# Fitting a nanobody to a helical face of a tetratricopeptide repeat protein

The site on this Mucilaginibacter tetratricopeptide repeat protein posed a problem of mixed chemistry. Its helices set glutamates, glutamines and lysine beside exposed aromatic rings, so a binder had to cover oily surface without leaving nearby polar groups stranded.

Target sequence: MKTLILVLLIIYSAWQTETFEQSYQEGFAFLQARNFQSAIAKFKYSYKINRNYKTAYYIALCYSRMHSVDSCKKYAQIVMNDSQTPANYKLESRNMYNSTQSNISVSGRMESETDK

Starting nanobody: EVQLVESGGGLVQPGGSLRLSCTASGMTSKNRNWGWYRQAPGNQRELAATIVSDKKIIYADSVKGRFTISRDKNTVYLQMNSLKPEDTAVYYCHLLVFGPLLDPEQYWGQGTQVTVSS

Predicted starting complex, target first:
Amino acid sequence: MKTLILVLLIIYSAWQTETFEQSYQEGFAFLQARNFQSAIAKFKYSYKINRNYKTAYYIALCYSRMHSVDSCKKYAQIVMNDSQTPANYKLESRNMYNSTQSNISVSGRMESETDK
Amino acid sequence: EVQLVESGGGLVQPGGSLRLSCTASGMTSKNRNWGWYRQAPGNQRELAATIVSDKKIIYADSVKGRFTISRDKNTVYLQMNSLKPEDTAVYYCHLLVFGPLLDPEQYWGQGTQVTVSS
């Protein structure tokens, strides 16, 4: 009984890992093709299997490329708030978050519609 | 160090065929996407064909039925049939390798010119 349950858990875990990796890699194929909607669909599927900061980062990146402000900020904030996120990913996510808030850039920097 | 060596480009008349090849050396991971991208003058680089995780194949709509991507060990091929002037571009071999932490590392060939003209 316990040995069978352990074997089934190992098989299930291996299947989840392979499914995550396949969808994650498909997300990059669409991202490189600049098909951001399809990339997001694949990355979100991966994210449901394994909620990790890297997948959330690439979701935010795709939304940033689509100029989808609210969705980009949502995922960028997830990346910034994750304790496992390395400094370089946090910096890039902060830049995406601030860029979608800061729409105006002149010789002197201006504060934009970021008061929300 | 991963290195990509491309060959097979050239000048061809409309309706003709070409076969591109790209050999990778120095590869250390089996988690990878093989691909061919192309860039026409004045355009952004776009996907032509890719093999994801060594199994799923994705084609751009513009080349479906005319182009075939395949792989034999560390060499990826693009068979281009029924070529049109619109296929004129620099074709780049692309390899996306995923390390143990699934960090993507991408490698590009130098590009090979394909010109379809009368």

All structures were computed, and the verdicts on binding came from evaluating those modelled interfaces rather than from measurement. Residues are numbered sequentially along each chain, not by an antibody scheme. Every substitution was made in the binder and compared with the current lead, the best design up to that point.

## Trial 1: L101N and L102G

In CDR3, the backbone of L101 hydrogen-bonded to target K54. L102 lay against target F20, E21 and Y24, with a backbone hydrogen bond to Y24. The pair L101N and L102G seemed inconsequential for predicted binding, and the starting design remained the lead.

The backbone bonds survived, although glycine gave up the leucine's packing. This stretch may have depended more on its main chain than on its side chains.

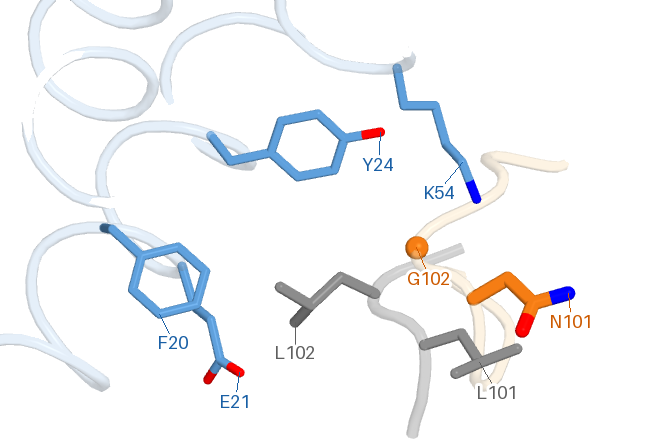
L101N and L102G beside target F20, E21, Y24 and K54, with old side chains gray, new ones orange and target residues blue. In every panel, a dashed line is a polar contact in that particular model; only those that persist from model to model count as bonds in the text.

## Trial 2: F98Y and L102F

F98Y added a hydroxyl to a CDR3 ring resting on target Y24, Q25 and F28, while L102F enlarged the leucine beside target F20 and Y24. In predicted binding, the variant was far inferior to the current lead.

No reliable pose emerged, leaving no contacts to explain the loss.

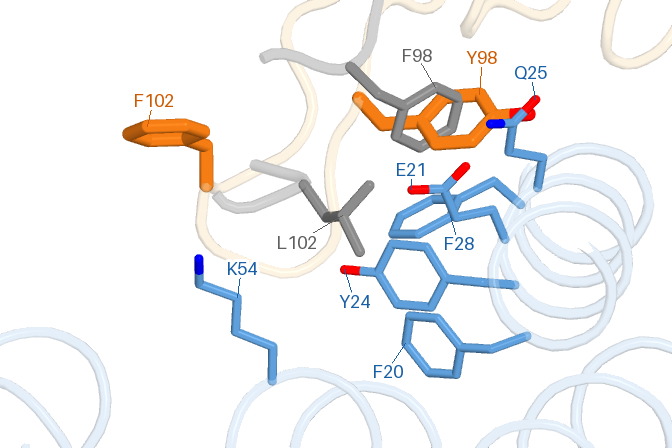
F98Y and L102F laid onto the earlier pose, near target F20, Y24 and F28.

## Trial 3: N33Q and S53R

N33 in CDR1 hydrogen-bonded to the backbone of target Q25, and S53 in CDR2 also bonded to Q25. With N33Q and S53R present, the modelled hold on the target tightened, and this became the current lead.

Q33 settled against target A29. R53 formed salt bridges with target E18 and E21, hydrogen-bonded to Q22 and lay along E21, Q22 and Q25, although binder K56 lost its salt bridge to target E26. Arginine's reach and positive charge plausibly suited the acidic patch, but Q33 may have contributed too.

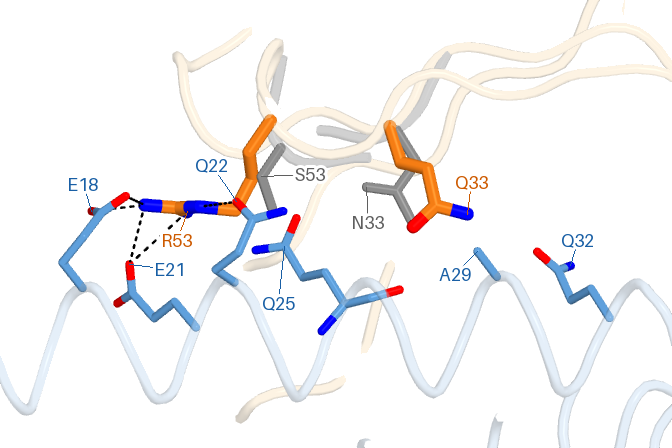
N33Q and S53R near target E18, E21, Q22 and A29, with the old binder laid onto the new pose.

## Trial 4: T50M and V52S

In CDR2, T50 only grazed target A29, whereas V52 sat on target Q25 and E26 and made a backbone hydrogen bond to Q22. Predicted affinity after T50M and V52S was sharply reduced.

The complex could not be modelled with confidence. Serine may have removed useful packing, or methionine may have crowded the interface.

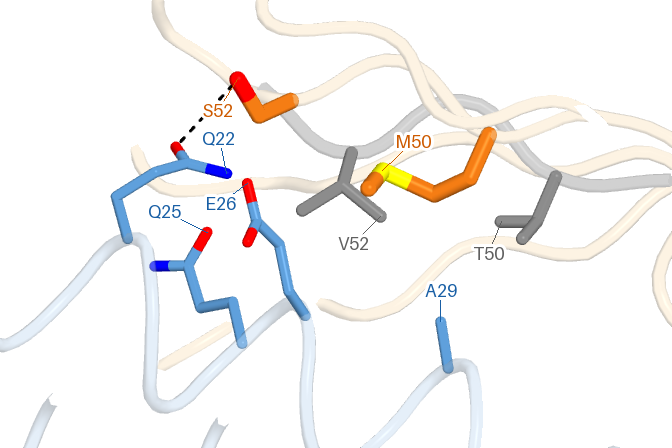
T50M and V52S near target Q22, Q25, E26 and A29.

## Trial 5: V52M and P104L

V52M lengthened the valine on target Q25 and E26, and P104L replaced a CDR3 proline touching target F28. With both, the binder was expected to bind much less avidly.

L104 still met F28, but M52 lay on target E26 and A29, and R53 lost its salt bridge to target E21. The longer side chain may have nudged CDR2 out of position.

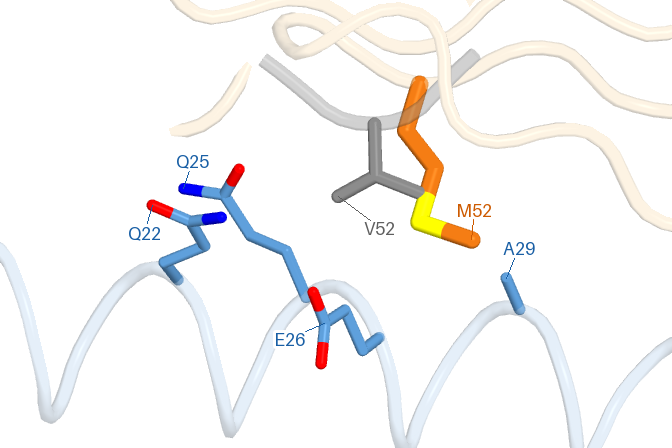
V52M beside target Q22, Q25, E26 and A29.

## Trial 6: R53S and P104F

R53S removed the arginine paired with target E18 and E21, and P104F put a phenyl ring in place of the proline on target F28. Per the model, the pair lowered affinity.

F104 touched F28, while S53 offered only a hydrogen bond to target Q25. The missing salt bridges were the likeliest cost.

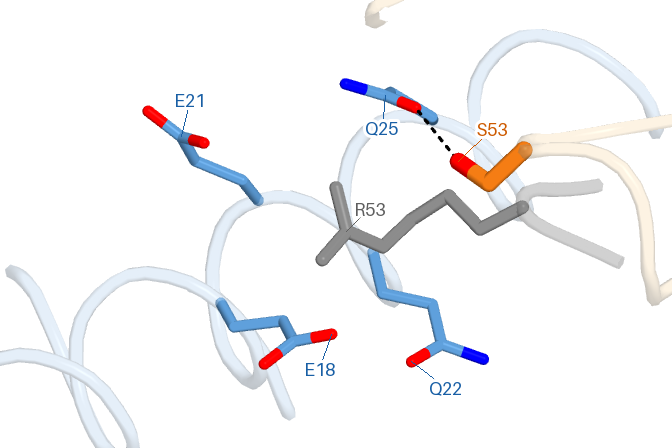
R53S beside target E18, E21, Q22 and Q25.

## Trial 7: L96E and L102F

L96 in CDR3 just brushed target Q32, and L102 rested on target F20 and Y24. Placed in the current lead, L96E and L102F appeared unfavorable to predicted binding.

E96 lay against target F28, a poor partner for a carboxylate. F102 made a backbone bond to target K54 but lost the contacts with F20 and Y24. Either change could have been responsible.

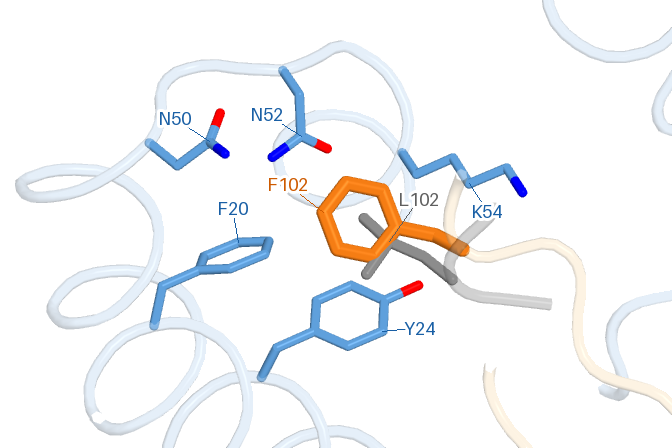
L102F near target F20, Y24, N50, N52 and K54.

## Trial 8: T50E and P104V

T50E put a charge at a position skimming target A29, and P104V replaced the proline against target F28. The computed result was a binder far inferior to the current lead.

No dependable pose was found. Burying a glutamate near alanine could have been costly, but the valine's effect was not separated.

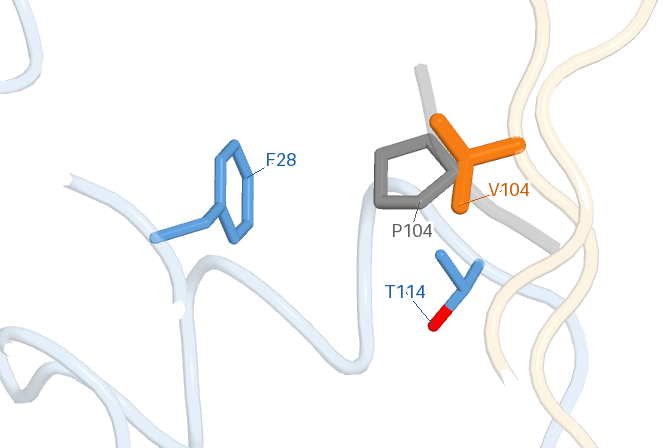
P104V laid onto the earlier pose, near target F28 and T114.

## Trial 9: R53S and I58V

R53S again withdrew the arginine from target E18 and E21, while I58V shortened a CDR2 side chain on target F30. The predicted hold loosened drastically.

The model gave no trustworthy pose. A second loss involving R53S cast suspicion on the missing arginine.

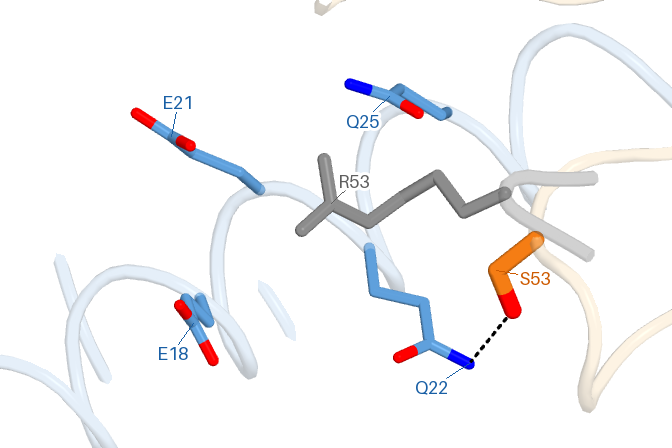
R53S near target E18, E21, Q22 and Q25.

## Trial 10: F98Y and L102H

F98Y altered the ring on target Y24, Q25 and F28, and L102H put a polar ring where leucine met target F20 and Y24. Computed affinity fell steeply.

The binder could not be placed with any certainty. Every variant with a ring at 102 had lost ground, though always alongside another substitution.

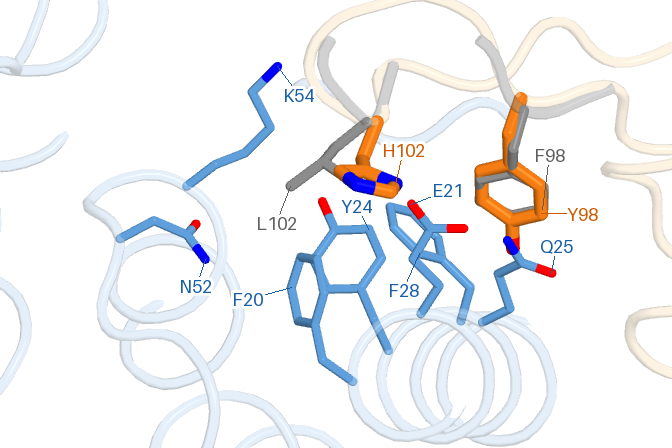
F98Y and L102H near target F20, Y24, Q25 and F28.

## Trial 11: F98Y and Q106R

F98Y, at the same contact with target Y24, Q25 and F28, was now paired with Q106R, at a CDR3 position in faint contact with target Q32 and T114. The binder was predicted to bind more avidly, and it became the current lead.

Y98 packed only against target Q25. R106 lay on target S112 and hydrogen-bonded to its backbone, while binder N31 and R53 gained bonds to Q25. Arginine's reach may have helped. Tyrosine at 98 was evidently acceptable here, which pointed toward the rings at 102 in its earlier losses.

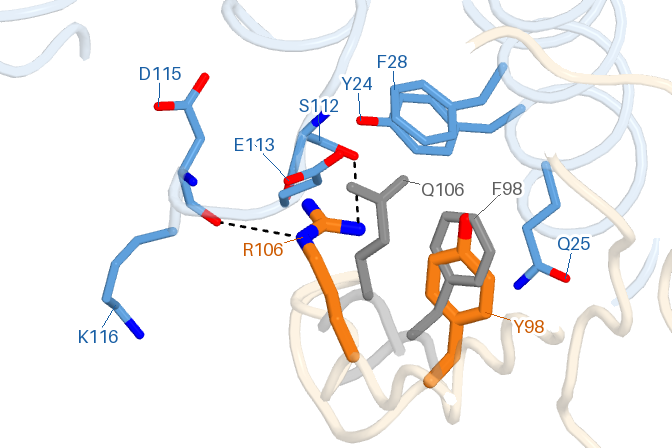
F98Y and Q106R near target Q25, F28 and S112.

## Trial 12: R53Y and Y98D

R53Y replaced the partner of target E18 and E21, and Y98D replaced the ring on target Q25. According to the model, the pair greatly lowered affinity.

The pose shifted. Y53 lay along target E21, Q22 and Q25 without salt bridges, and D98 came close to the like-charged E21. Attraction to the acidic patch had probably given way to repulsion.

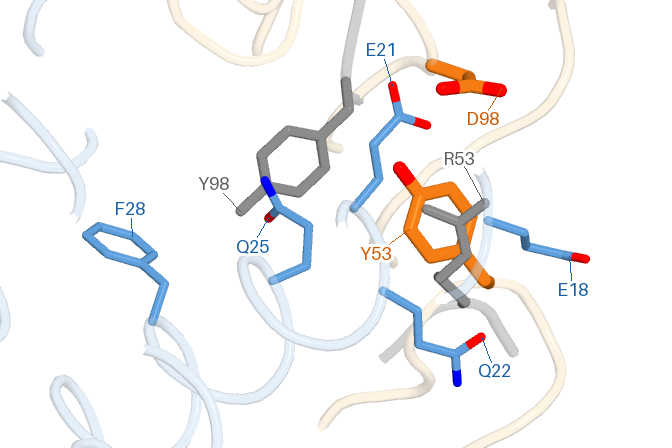
R53Y and Y98D near target E18, E21, Q22, Q25 and F28.

## Trial 13: I58V and P104F

In the current lead, I58 covered target A29 and F30, while P104 had no consistent contact. Together, I58V and P104F appeared favorable to predicted binding, and both were carried forward.

V58 kept the isoleucine's partners, F104 packed against target F28 and E113, and binder K56 reached target F30. The ring plausibly covered surface that proline had left bare. Each substitution had earlier lost in the company of R53S, a reminder that a paired result cannot condemn both members.

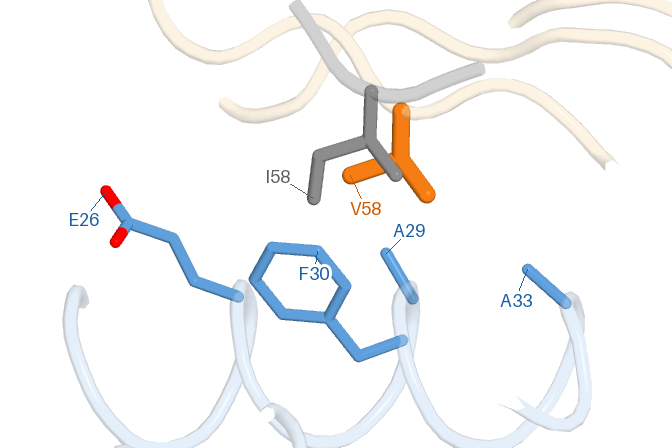
I58V beside target E26, A29, F30 and A33.

## Trial 14: V58F and D103S

V58F enlarged the side chain on target A29 and F30, and D103S removed a CDR3 salt bridge to target K54. In modelled binding, the variant was inferior to the current lead.

S103 scarcely reached K54. F58 extended to target E26, which binder V52 no longer packed against. Lost charge pairing, crowding or both could explain the decline.

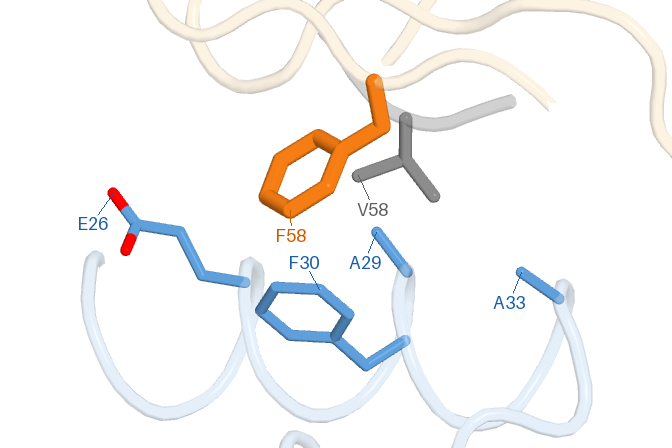
V58F beside target E26, A29, F30 and A33.

## Trial 15: R53T and L96I

R53T shortened the residue bridging to target E18 and E21, while L96I reshaped a leucine now resting on target F28. The hold was predicted to loosen greatly.

I96 kept its contact with F28, but T53 merely grazed target Q25. The abandoned glutamates seemed the more probable cause.

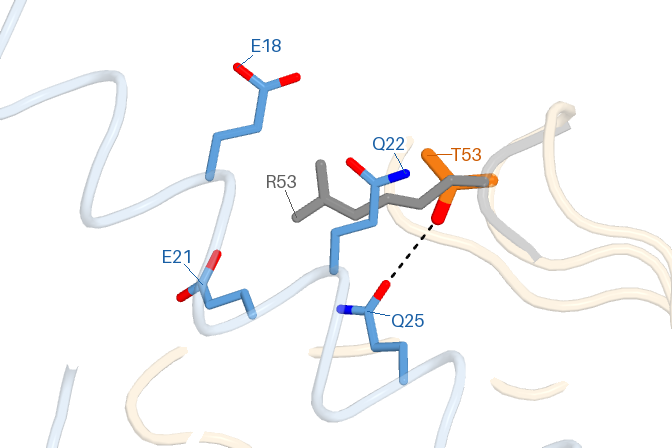
R53T near target E18, E21, Q22 and Q25.

## Trial 16: R53I and L101R

R53I placed a hydrocarbon opposite target E18 and E21, and L101R changed the residue whose backbone bonded to target K54. Expected affinity was much reduced.

R101 preserved that bond, while I53 hardly touched target Q25. A positive charge added elsewhere apparently did not replace the one at 53.

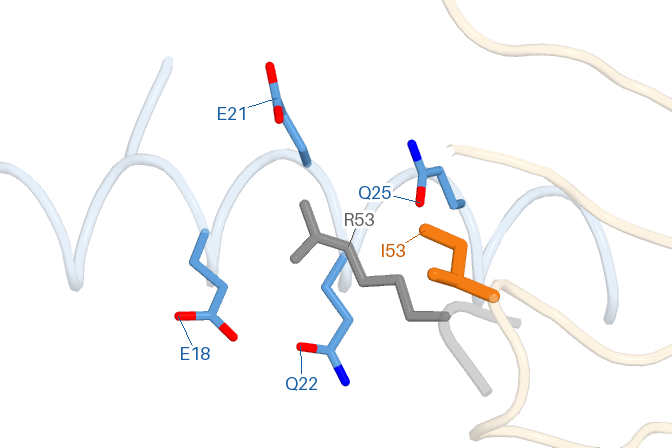
R53I near target E18, E21, Q22 and Q25.

## Trial 17: V52T and R53S

V52T introduced a hydroxyl against target Q25 and E26, and R53S removed the charge facing target E18 and E21. In the prediction, the binder bound far less avidly.

T52 retained Q25 but lost E26, and S53 hydrogen-bonded only to Q25. Neutral hydrogen bonds seemed a poor exchange for salt bridges and packing.

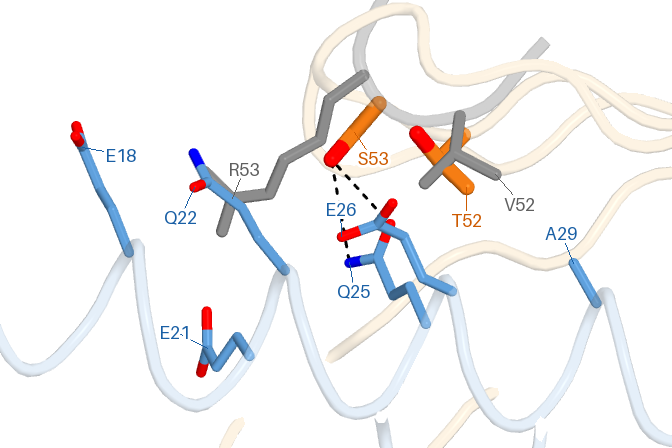
V52T and R53S near target E18, E21, Q25 and E26.

## Trial 18: V52A and F104P

V52A trimmed the valine on target Q25 and E26, while F104P removed the phenyl ring from target F28 and E113. The model indicated a large drop in affinity.

No convincing pose remained. Proline had served in earlier leads, so suspicion fell partly on the alanine, although both changes removed packing surface.

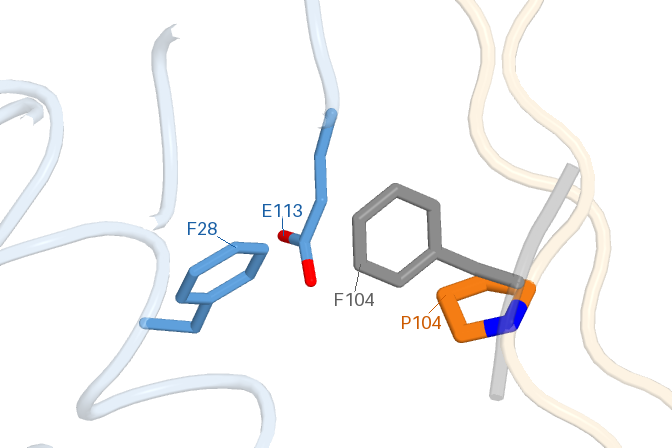
F104P laid onto the earlier pose, near target F28 and E113.

## Trial 19: L96D and R106S

L96 lay on target F28, and R106 by now only brushed target F28, M110, T114 and K116. L96D with R106S appeared strongly unfavorable to predicted binding.

The pose was too uncertain to interpret. As with L96E, an acid beside F28 was a plausible liability.

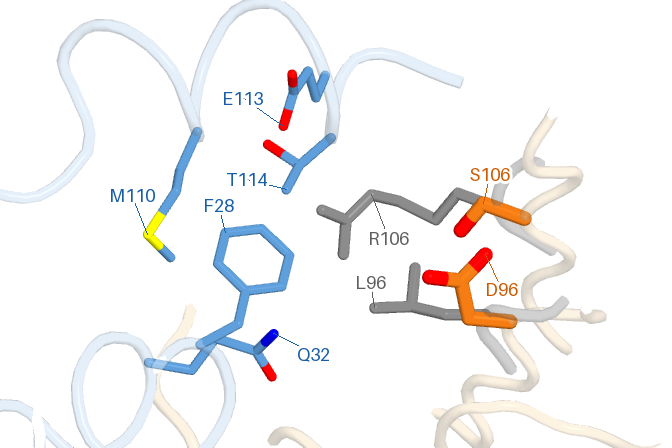
L96D and R106S laid onto the earlier pose, near target F28, Q32, M110, E113 and T114.

## The resulting design

The best design was the lead from trial 13, carrying N33Q, S53R, I58V, F98Y, P104F and Q106R. Its interface was modelled with confidence, and its predicted binding was far better than the starting nanobody's.

Final sequence: EVQLVESGGGLVQPGGSLRLSCTASGMTSKNRQWGWYRQAPGNQRELAATIVRDKKIVYADSVKGRFTISRDKNTVYLQMNSLKPEDTAVYYCHLLVYGPLLDFERYWGQGTQVTVSS

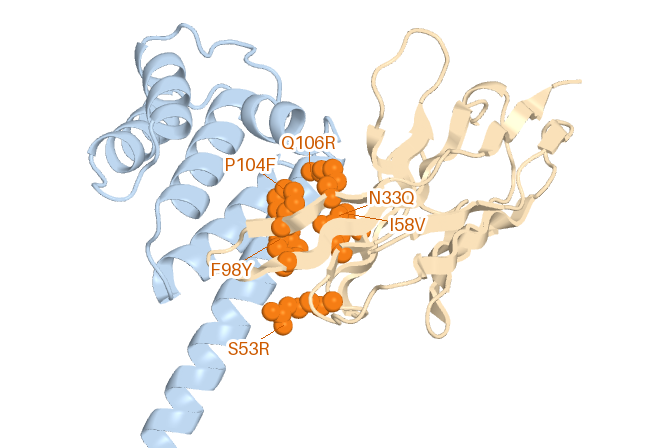
The whole complex, with the target pale blue, the binder pale orange and side chains differing from the start as orange spheres.

## What this target wants from a binder

The predictions most consistently favored arginine at binder position 53, reaching target E18 and E21. Every variant that replaced it lost ground. They also favored a compact valine at 52 against target Q25 and E26, valine or isoleucine at 58 over target A29 and F30, and leucine at 96 with phenylalanine at 104 around target F28.

Polar contacts completed the modelled interface: binder D103 and the backbone of 101 met target K54, binder N31 and Y98 met target Q25, and binder Q33 and Y37 met target Q32. Arginine at 106 arrived with a gain, but its contacts did not persist.

The predictions argued against acids at 96 or 98, rings at 102, larger residues at 50, and replacing V52. Because all substitutions came in pairs, these preferences remain inferences, firmest where the same outcome recurred with different partners.